Interviewer: The target is the putative pre-16S rRNA nuclease of Heliobacterium modesticaldum: MRIMGLDVGDKTIGVAVSDLMGWTAQGVATIRRSRLAADLEHLRELVKTYEVERIVCGLPRNMNGTYGPRAEGIRKFGSLVEKKLNIPVDYWDERLTTVAAQKTLIAGDLSRAKRKQVVDKLAAVLILQNYMDAKAHLAAKEQSKETSE

The starting minibinder is: SEEKKEVMKKIELYLDFLKNLLDKFIERVDDEDIRAIAELLKTIVEKRQKSIRRVAEEITVEELEELFEILKKQNKEQFKELYEEYERAKRSQ

Here is the predicted structure of the unmutated complex.
Amino acid sequence: MRIMGLDVGDKTIGVAVSDLMGWTAQGVATIRRSRLAADLEHLRELVKTYEVERIVCGLPRNMNGTYGPRAEGIRKFGSLVEKKLNIPVDYWDERLTTVAAQKTLIAGDLSRAKRKQVVDKLAAVLILQNYMDAKAHLAAKEQSKETSE
Amino acid sequence: SEEKKEVMKKIELYLDFLKNLLDKFIERVDDEDIRAIAELLKTIVEKRQKSIRRVAEEITVEELEELFEILKKQNKEQFKELYEEYERAKRSQ
Repeated sequence: MRIMGLDVGDKTIGVAVSDLMGWTAQGVATIRRSRLAADLEHLRELVKTYEVERIVCGLPRNMNGTYGPRAEGIRKFGSLVEKKLNIPVDYWDERLTTVAAQKTLIAGDLSRAKRKQVVDKLAAVLILQNYMDAKAHLAAKEQSKETSE
Repeated sequence: SEEKKEVMKKIELYLDFLKNLLDKFIERVDDEDIRAIAELLKTIVEKRQKSIRRVAEEITVEELEELFEILKKQNKEQFKELYEEYERAKRSQ
């Protein structure tokens, strides 16, 4: 079944989904945020379309390694997604440092809505791909441990 | 198996080719937004390459071939989006 990756921003949400085997991620949408109910309904449609069973949200850190208001907002949004869509939500943190730096380089020309949509989708792909890679690594480690036992 | 090693070799050459293509594009493009999109795409290709190396040991050669077709489709779509954004940036200047 599929996992959905989210890059949750103030104005947009980048969306990626895994393939059915959980091997790789693809960008599928950028949601332009409006009212919370409308945002959640867009996500509900995507969850249904791709038969998503788990969501992972990227979680940024401040430069000093602490979580700030942006991370708190994402946790709050993720909690609402989990409650309203009845789907488990995980958080993934490592990806956001690299992605945040790249998005900052682009921030000077955000007047191009199409470019922003591509960036948001690619950010969501990176979040989801890193999550799947980490899970595959942990699964391989557990399998080696069981064989040794 | 020898079949799996051969398929994996093809995948590695393909992904290395894409990274090299992106490196050359990044080097030549003047638009910082387009360069940043290309840098993101290169990072994705690098991550996919690492992921498939890990997965290859745990799947059959038939599954690896299927994954190769998925990767080709996804990369083609993403490179097309980059090219379209690049063309739009050129027209706007």

Where do they meet?

Designer: Binder helices 2 and 3 lie against a target surface that includes nonpolar Val118, Val119, Leu122 and Leu126, charged Lys114, Arg115 and Lys121, and a loop bearing Trp23 and Thr24. All structures and outcomes here are model predictions, untested by experiment.

Interviewer: Each step edits the incumbent, the best binder so far. What about Ile44Asp/Glu63Pro/Leu71Glu/Glu85Tyr?

Designer: Ile44 rests on target Leu122, Val125 and Leu126, Glu63 on Trp23, Leu71 on Thr24, and Glu85 on Lys114 and Val118. Predicted binding is much weaker, with no reliable pose. Burying a carboxylate and putting proline in a helix are both plausible costs.

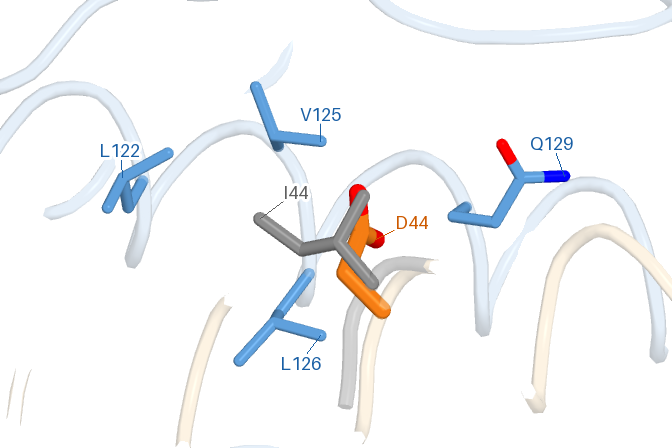
Ile44Asp beside target Leu122, Val125 and Leu126, with the old side chain gray, the new orange and the target blue. Each close-up shows one of several predicted models, with close polar atoms joined by dashes; a bond that most other predictions lack is treated as absent in the text.

Interviewer: And Asp33Ile/Leu71Asn?

Designer: Asp33 pairs with target Arg115 but sits near like-charged Asp109; Leu71 touches Thr24. The variant scores below the incumbent. Ile33 packs against target Arg112 and Arg115 without a salt bridge, and Asn71 makes no lasting contact. Either loss could outweigh the relief from repulsion.

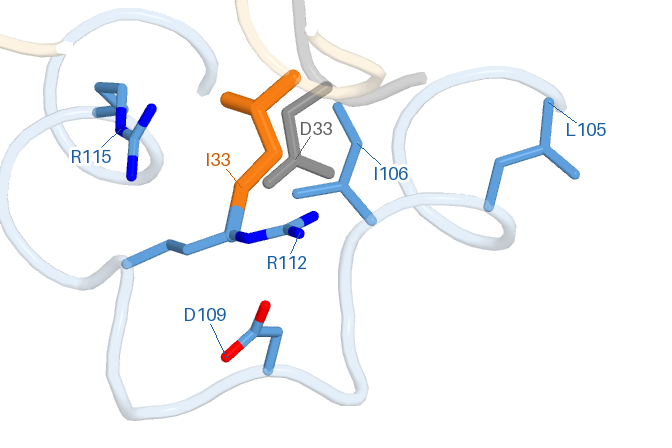
Asp33Ile near target Asp109, Arg112 and Arg115.

Interviewer: What does Ser51Ala/Arg54Lys do?

Designer: Ser51 hydrogen-bonds to target Asp133, while Arg54 grazes Asp133 and His137. This is predicted to be severely damaging, and the model cannot place the binder with confidence. The lost hydroxyl may matter, but these modest contacts hardly explain such a drop.

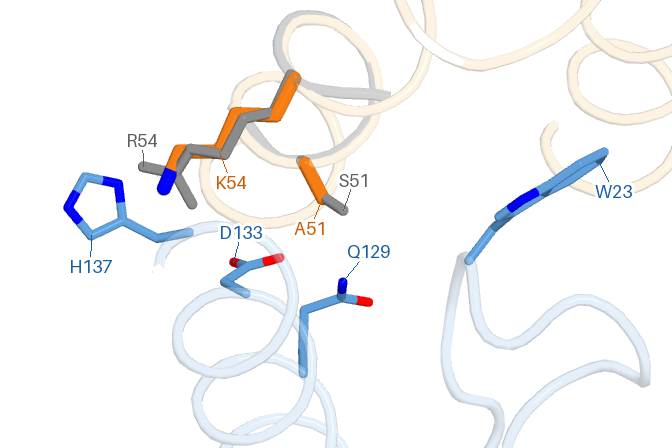
Ser51Ala/Arg54Lys near target Asp133 and His137.

Interviewer: How about Asp33Met/Ile37Thr/Glu85Arg/Arg88Ile?

Designer: Asp33 pairs with target Arg115, Ile37 covers Arg115, Val118 and Val119, and Glu85 and Arg88 both touch Lys114. The variant is far less likely to bind, by the model, and its placement is uncertain. Removing two acids beside a basic patch probably hurts, as may a smaller, more polar residue at 37.

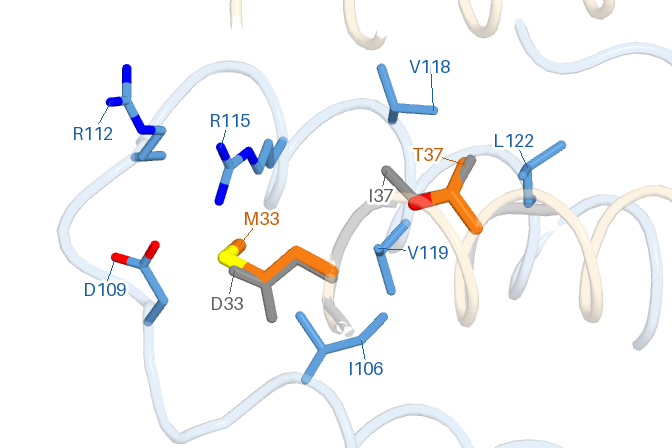
Asp33Met/Ile37Thr near target Arg115, Val118 and Val119.

Interviewer: What happens with Asp33Glu/Arg88Asp?

Designer: Asp33 lies between target Arg115 and Asp109, and Arg88 sits against like-charged Lys114. Predicted binding is stronger, making this the incumbent. Glu33 keeps the Arg115 bridge, touches target Leu110 and hydrogen-bonds to Ser111. Asp88 pairs with target Arg112, and binder Glu84 and Glu85 gain bridges to Lys114 and Arg115. Better charge matching is the likely reason, though the credit cannot be divided.

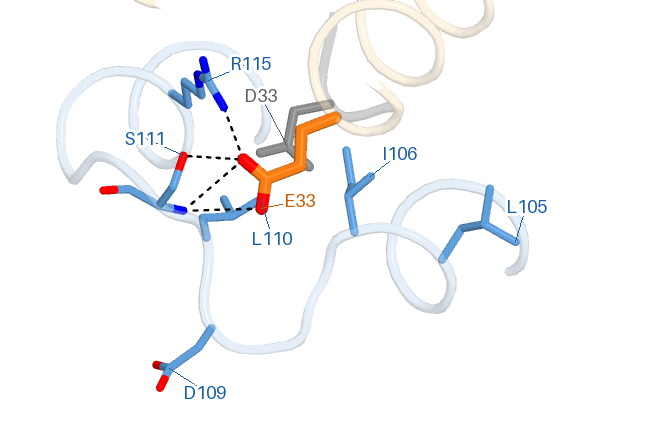
Asp33Glu near target Leu110, Ser111 and Arg115.

Interviewer: And Gln74Asn/Asp88Arg?

Designer: Gln74 hydrogen-bonds to target Thr24 and touches Gln26; Asp88 pairs with Arg112. The result scores far below the incumbent, without a dependable pose. Asparagine may fall short of Thr24, while arginine returns positive charge to a basic region.

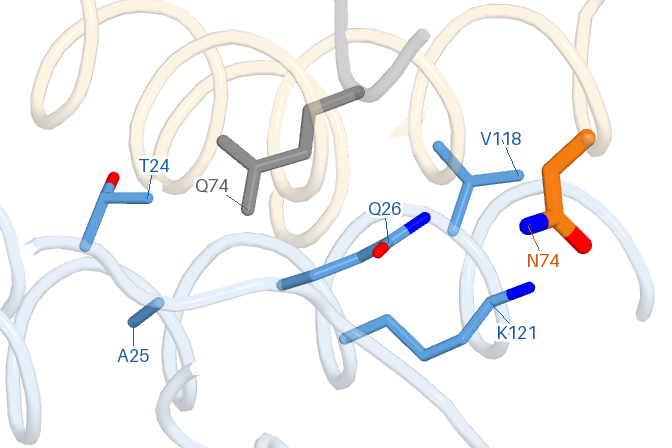
Gln74Asn near target Thr24 and Gln26.

Interviewer: Where does Thr43Ser/Glu63Tyr lead?

Designer: Thr43 leans on target Leu126, and Glu63 on Trp23. The variant is predicted to bind much worse, and no convincing complex emerges. Serine gives up a methyl group and tyrosine may crowd the loop, but the cause is unclear.

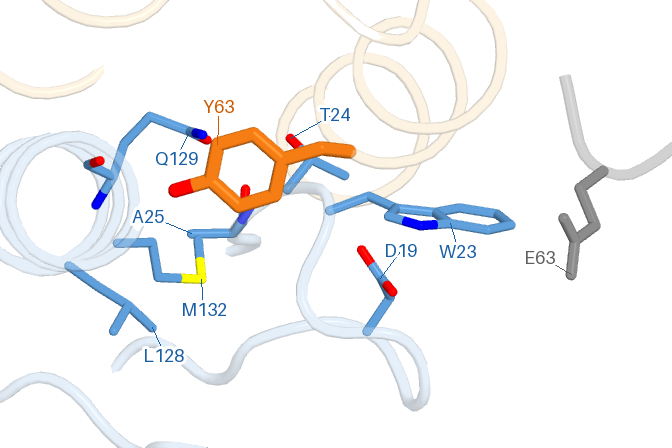
Glu63Tyr near target Trp23 and Thr24.

Interviewer: What about Glu33Lys/Leu40Lys?

Designer: Glu33 engages target Leu110, Ser111 and Arg115, while Leu40 nestles against Gln102, Leu122 and Leu126. Predicted binding is far weaker, with the pose unresolved. One lysine would presumably repel Arg115, and the other would bring charge among leucines.

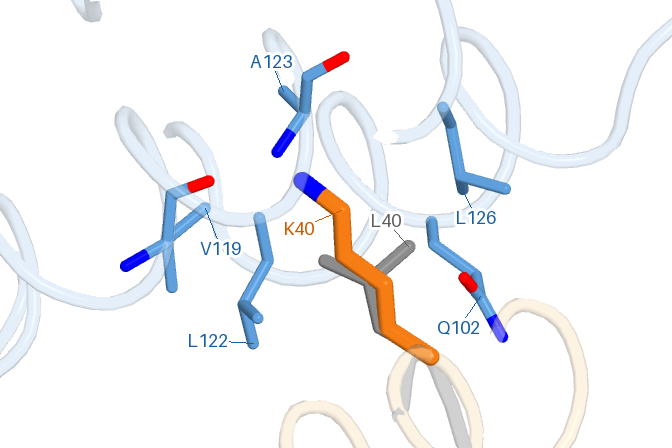
Leu40Lys near target Gln102, Leu122 and Leu126.

Interviewer: How does Ser51Val/Ala56Ile/Leu67Lys/Glu85Ala fare?

Designer: Ser51 bonds to target Asp133, Ala56 has no regular partner, Leu67 touches Trp23, and Glu85 meets Lys114 and pairs with Arg115. The set is predicted to be advantageous, and all four carry forward. Val51 packs against target Trp23 and Thr24. So does Lys67, which also pairs with Asp19 and hydrogen-bonds to Thr24. Ile56 stays clear of the target, and Ala85 only brushes it. A firmer hold on the loop may outweigh the lost Asp133 and Arg115 bonds.

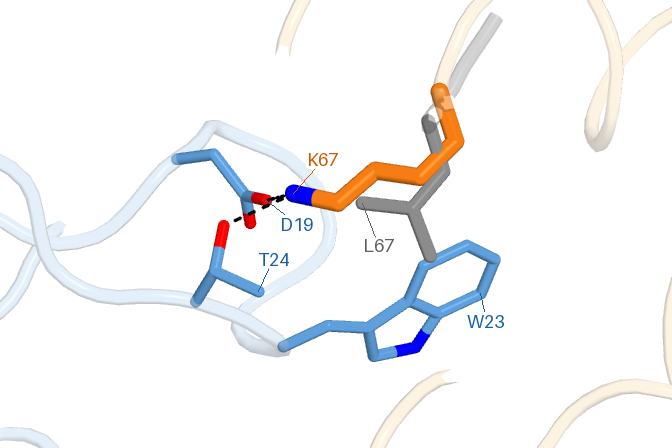
Leu67Lys near target Asp19, Trp23 and Thr24.

Interviewer: And Lys67Ala/Ala85Glu?

Designer: Lys67 holds target Asp19, Trp23 and Thr24; Ala85 skims Lys114 and Arg115. By the model, this variant is much less likely to bind, and it finds no trustworthy pose. Earlier incumbents accommodate Glu85, so suspicion falls on alanine at 67, which is too short for lysine's contacts.

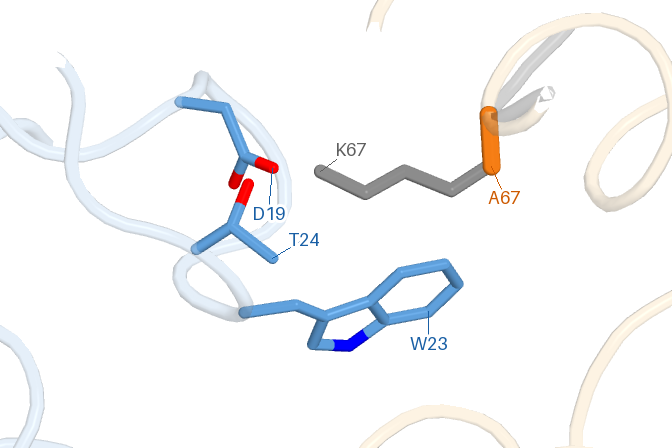
Lys67Ala near target Asp19, Trp23 and Thr24.

Interviewer: What comes of Leu40Ser/Glu81Ala?

Designer: Leu40 contacts target Gln102 and Leu122, while Glu81 touches Val118 and pairs with Lys121. The edits are predicted to be highly damaging, leaving the binder's position in doubt. They likely strip away both nonpolar packing and a salt bridge.

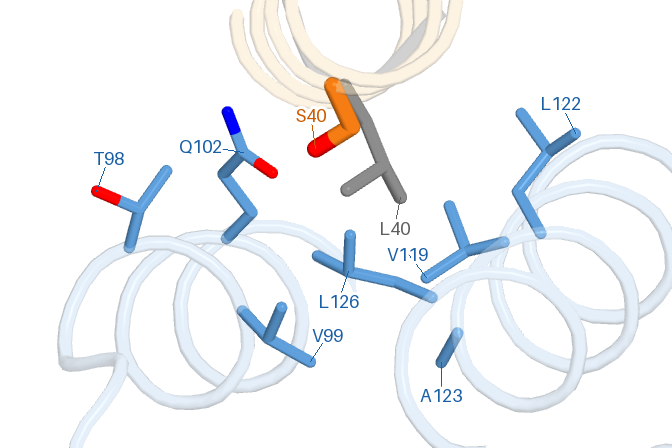
Leu40Ser near target Gln102, Val119 and Leu122.

Interviewer: What about Arg54Ala/Glu81Gln/Glu84Lys/Ala89Tyr?

Designer: Arg54 now pairs with target Asp133, Glu81 with Lys121, and Glu84 with Lys114; Ala89 grazes Arg115. The variant falls far below the incumbent in score, and its pose is unreliable. None of those charge pairs can survive, and Lys84 would face another lysine, which probably explains the decline.

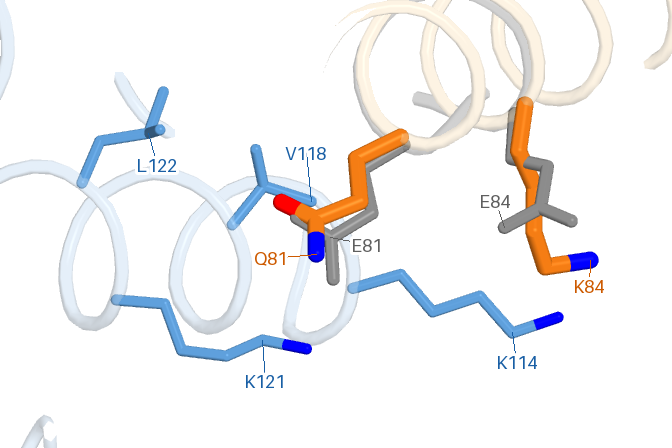
Glu81Gln/Glu84Lys near target Lys114 and Lys121.

Interviewer: And Asp31Asn/Val51Ala/Lys67Tyr/Ala85Val?

Designer: Asp31 pairs with target Arg115, Val51 and Lys67 share Trp23 and Thr24, Lys67 also bridges to Asp19, and Ala85 makes only glancing contact. This design is predicted to bind worse. Asn31 loses its partner, Ala51 hardly reaches the target, and Tyr67 keeps the packing without the polar bonds. Val85 gains contact with target Lys114 and Arg115, apparently too little to compensate.

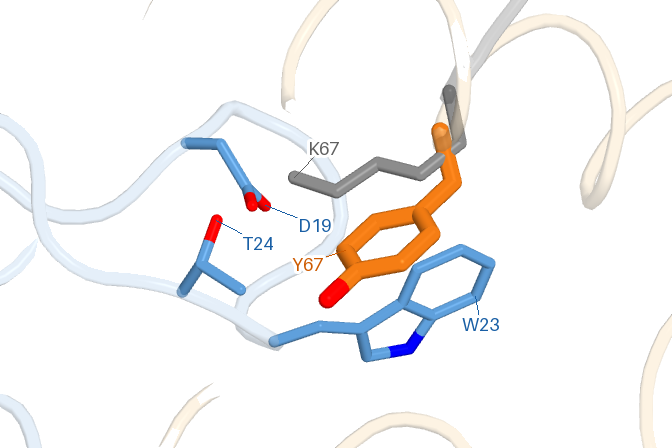
Lys67Tyr near target Asp19, Trp23 and Thr24.

Interviewer: How about Ile37Ser/Lys67Gln?

Designer: Ile37 sits against target Ile106, Arg115 and Val119, and Lys67 engages Asp19, Trp23 and Thr24. Predicted binding is weaker. Ser37 only skims the nonpolar surface. Gln67 still touches Trp23 but trades the Asp19 salt bridge for a hydrogen bond, and binder Glu84 loses its bridge to target Lys114. Both ends of the interface seem to loosen.

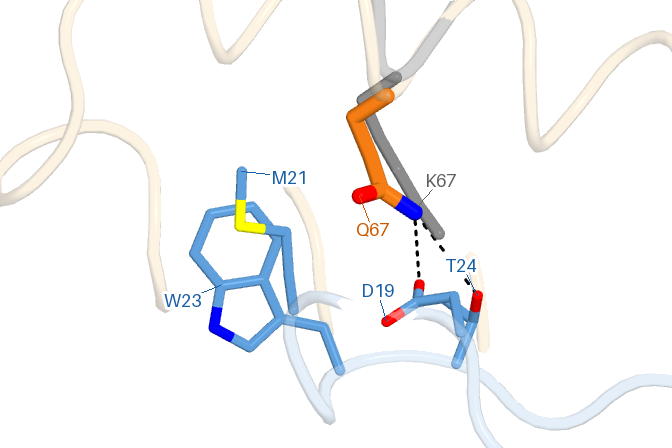
Lys67Gln near target Asp19, Trp23 and Thr24.

Interviewer: What does Ala36Phe/Leu40Met do?

Designer: Ala36 touches target Gln102, with a backbone hydrogen bond, and Leu40 contacts Gln102 and Leu122. The variant scores above the incumbent and replaces it. Phe36 spreads across target Gln102, Lys103, Ile106 and Val119, Met40 reaches Leu122, Ala123 and Leu126, and binder Ile37 adds contact with Val118. Together, the ring and the flexible chain probably cover the nonpolar face more fully.

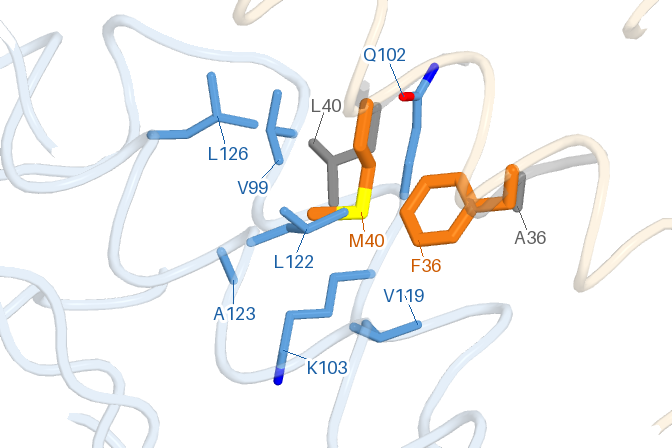
Ala36Phe/Leu40Met near target Gln102, Lys103, Val119, Leu122 and Leu126.

Interviewer: Which design is best overall?

Designer: That one, which carries Asp33Glu/Ala36Phe/Leu40Met/Ser51Val/Ala56Ile/Leu67Lys/Glu85Ala/Arg88Asp. It is predicted to bind far better than the start, with a confidently modelled interface.

Its sequence is: SEEKKEVMKKIELYLDFLKNLLDKFIERVDDEEIRFIAEMLKTIVEKRQKVIRRVIEEITVEELEEKFEILKKQNKEQFKELYEAYEDAKRSQ

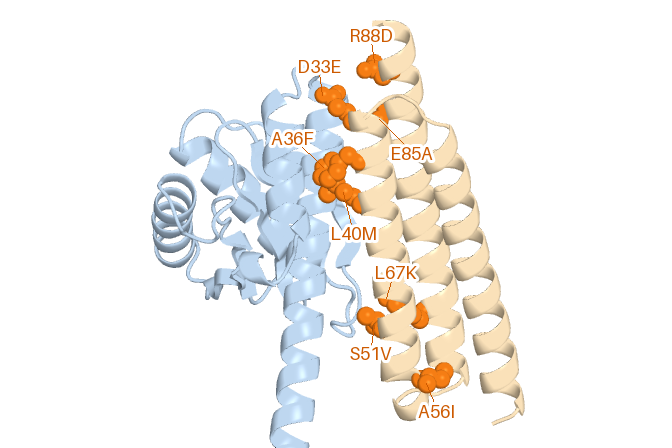
The final complex, with the target pale blue, the binder pale orange and side chains that differ from the start as orange spheres.

Interviewer: What does this target want from a binder?

Designer: The predictions favor a nonpolar stripe along binder helix 2, with Phe36, Ile37, Met40 and Ile44 covering the target's helical face from Ile106 to Leu126. Around it they favor complementary charges: acids at binder positions 31 and 33 for target Arg115, at 81 for Lys121 and at 84 for Lys114, plus Arg54 for Asp133. Asp88 arrives with a gain but has no steady contact in the final complex. At the target's Trp23 loop, they favor binder Val51 for packing and Lys67, whose long chain lies on Thr24 while its charged tip reaches Asp19.

They disfavor small polar or charged residues in the stripe, positive charge facing the basic patch, and shortening or neutralizing Lys67. Because every step combines edits, these patterns are firmer than the case for any single residue.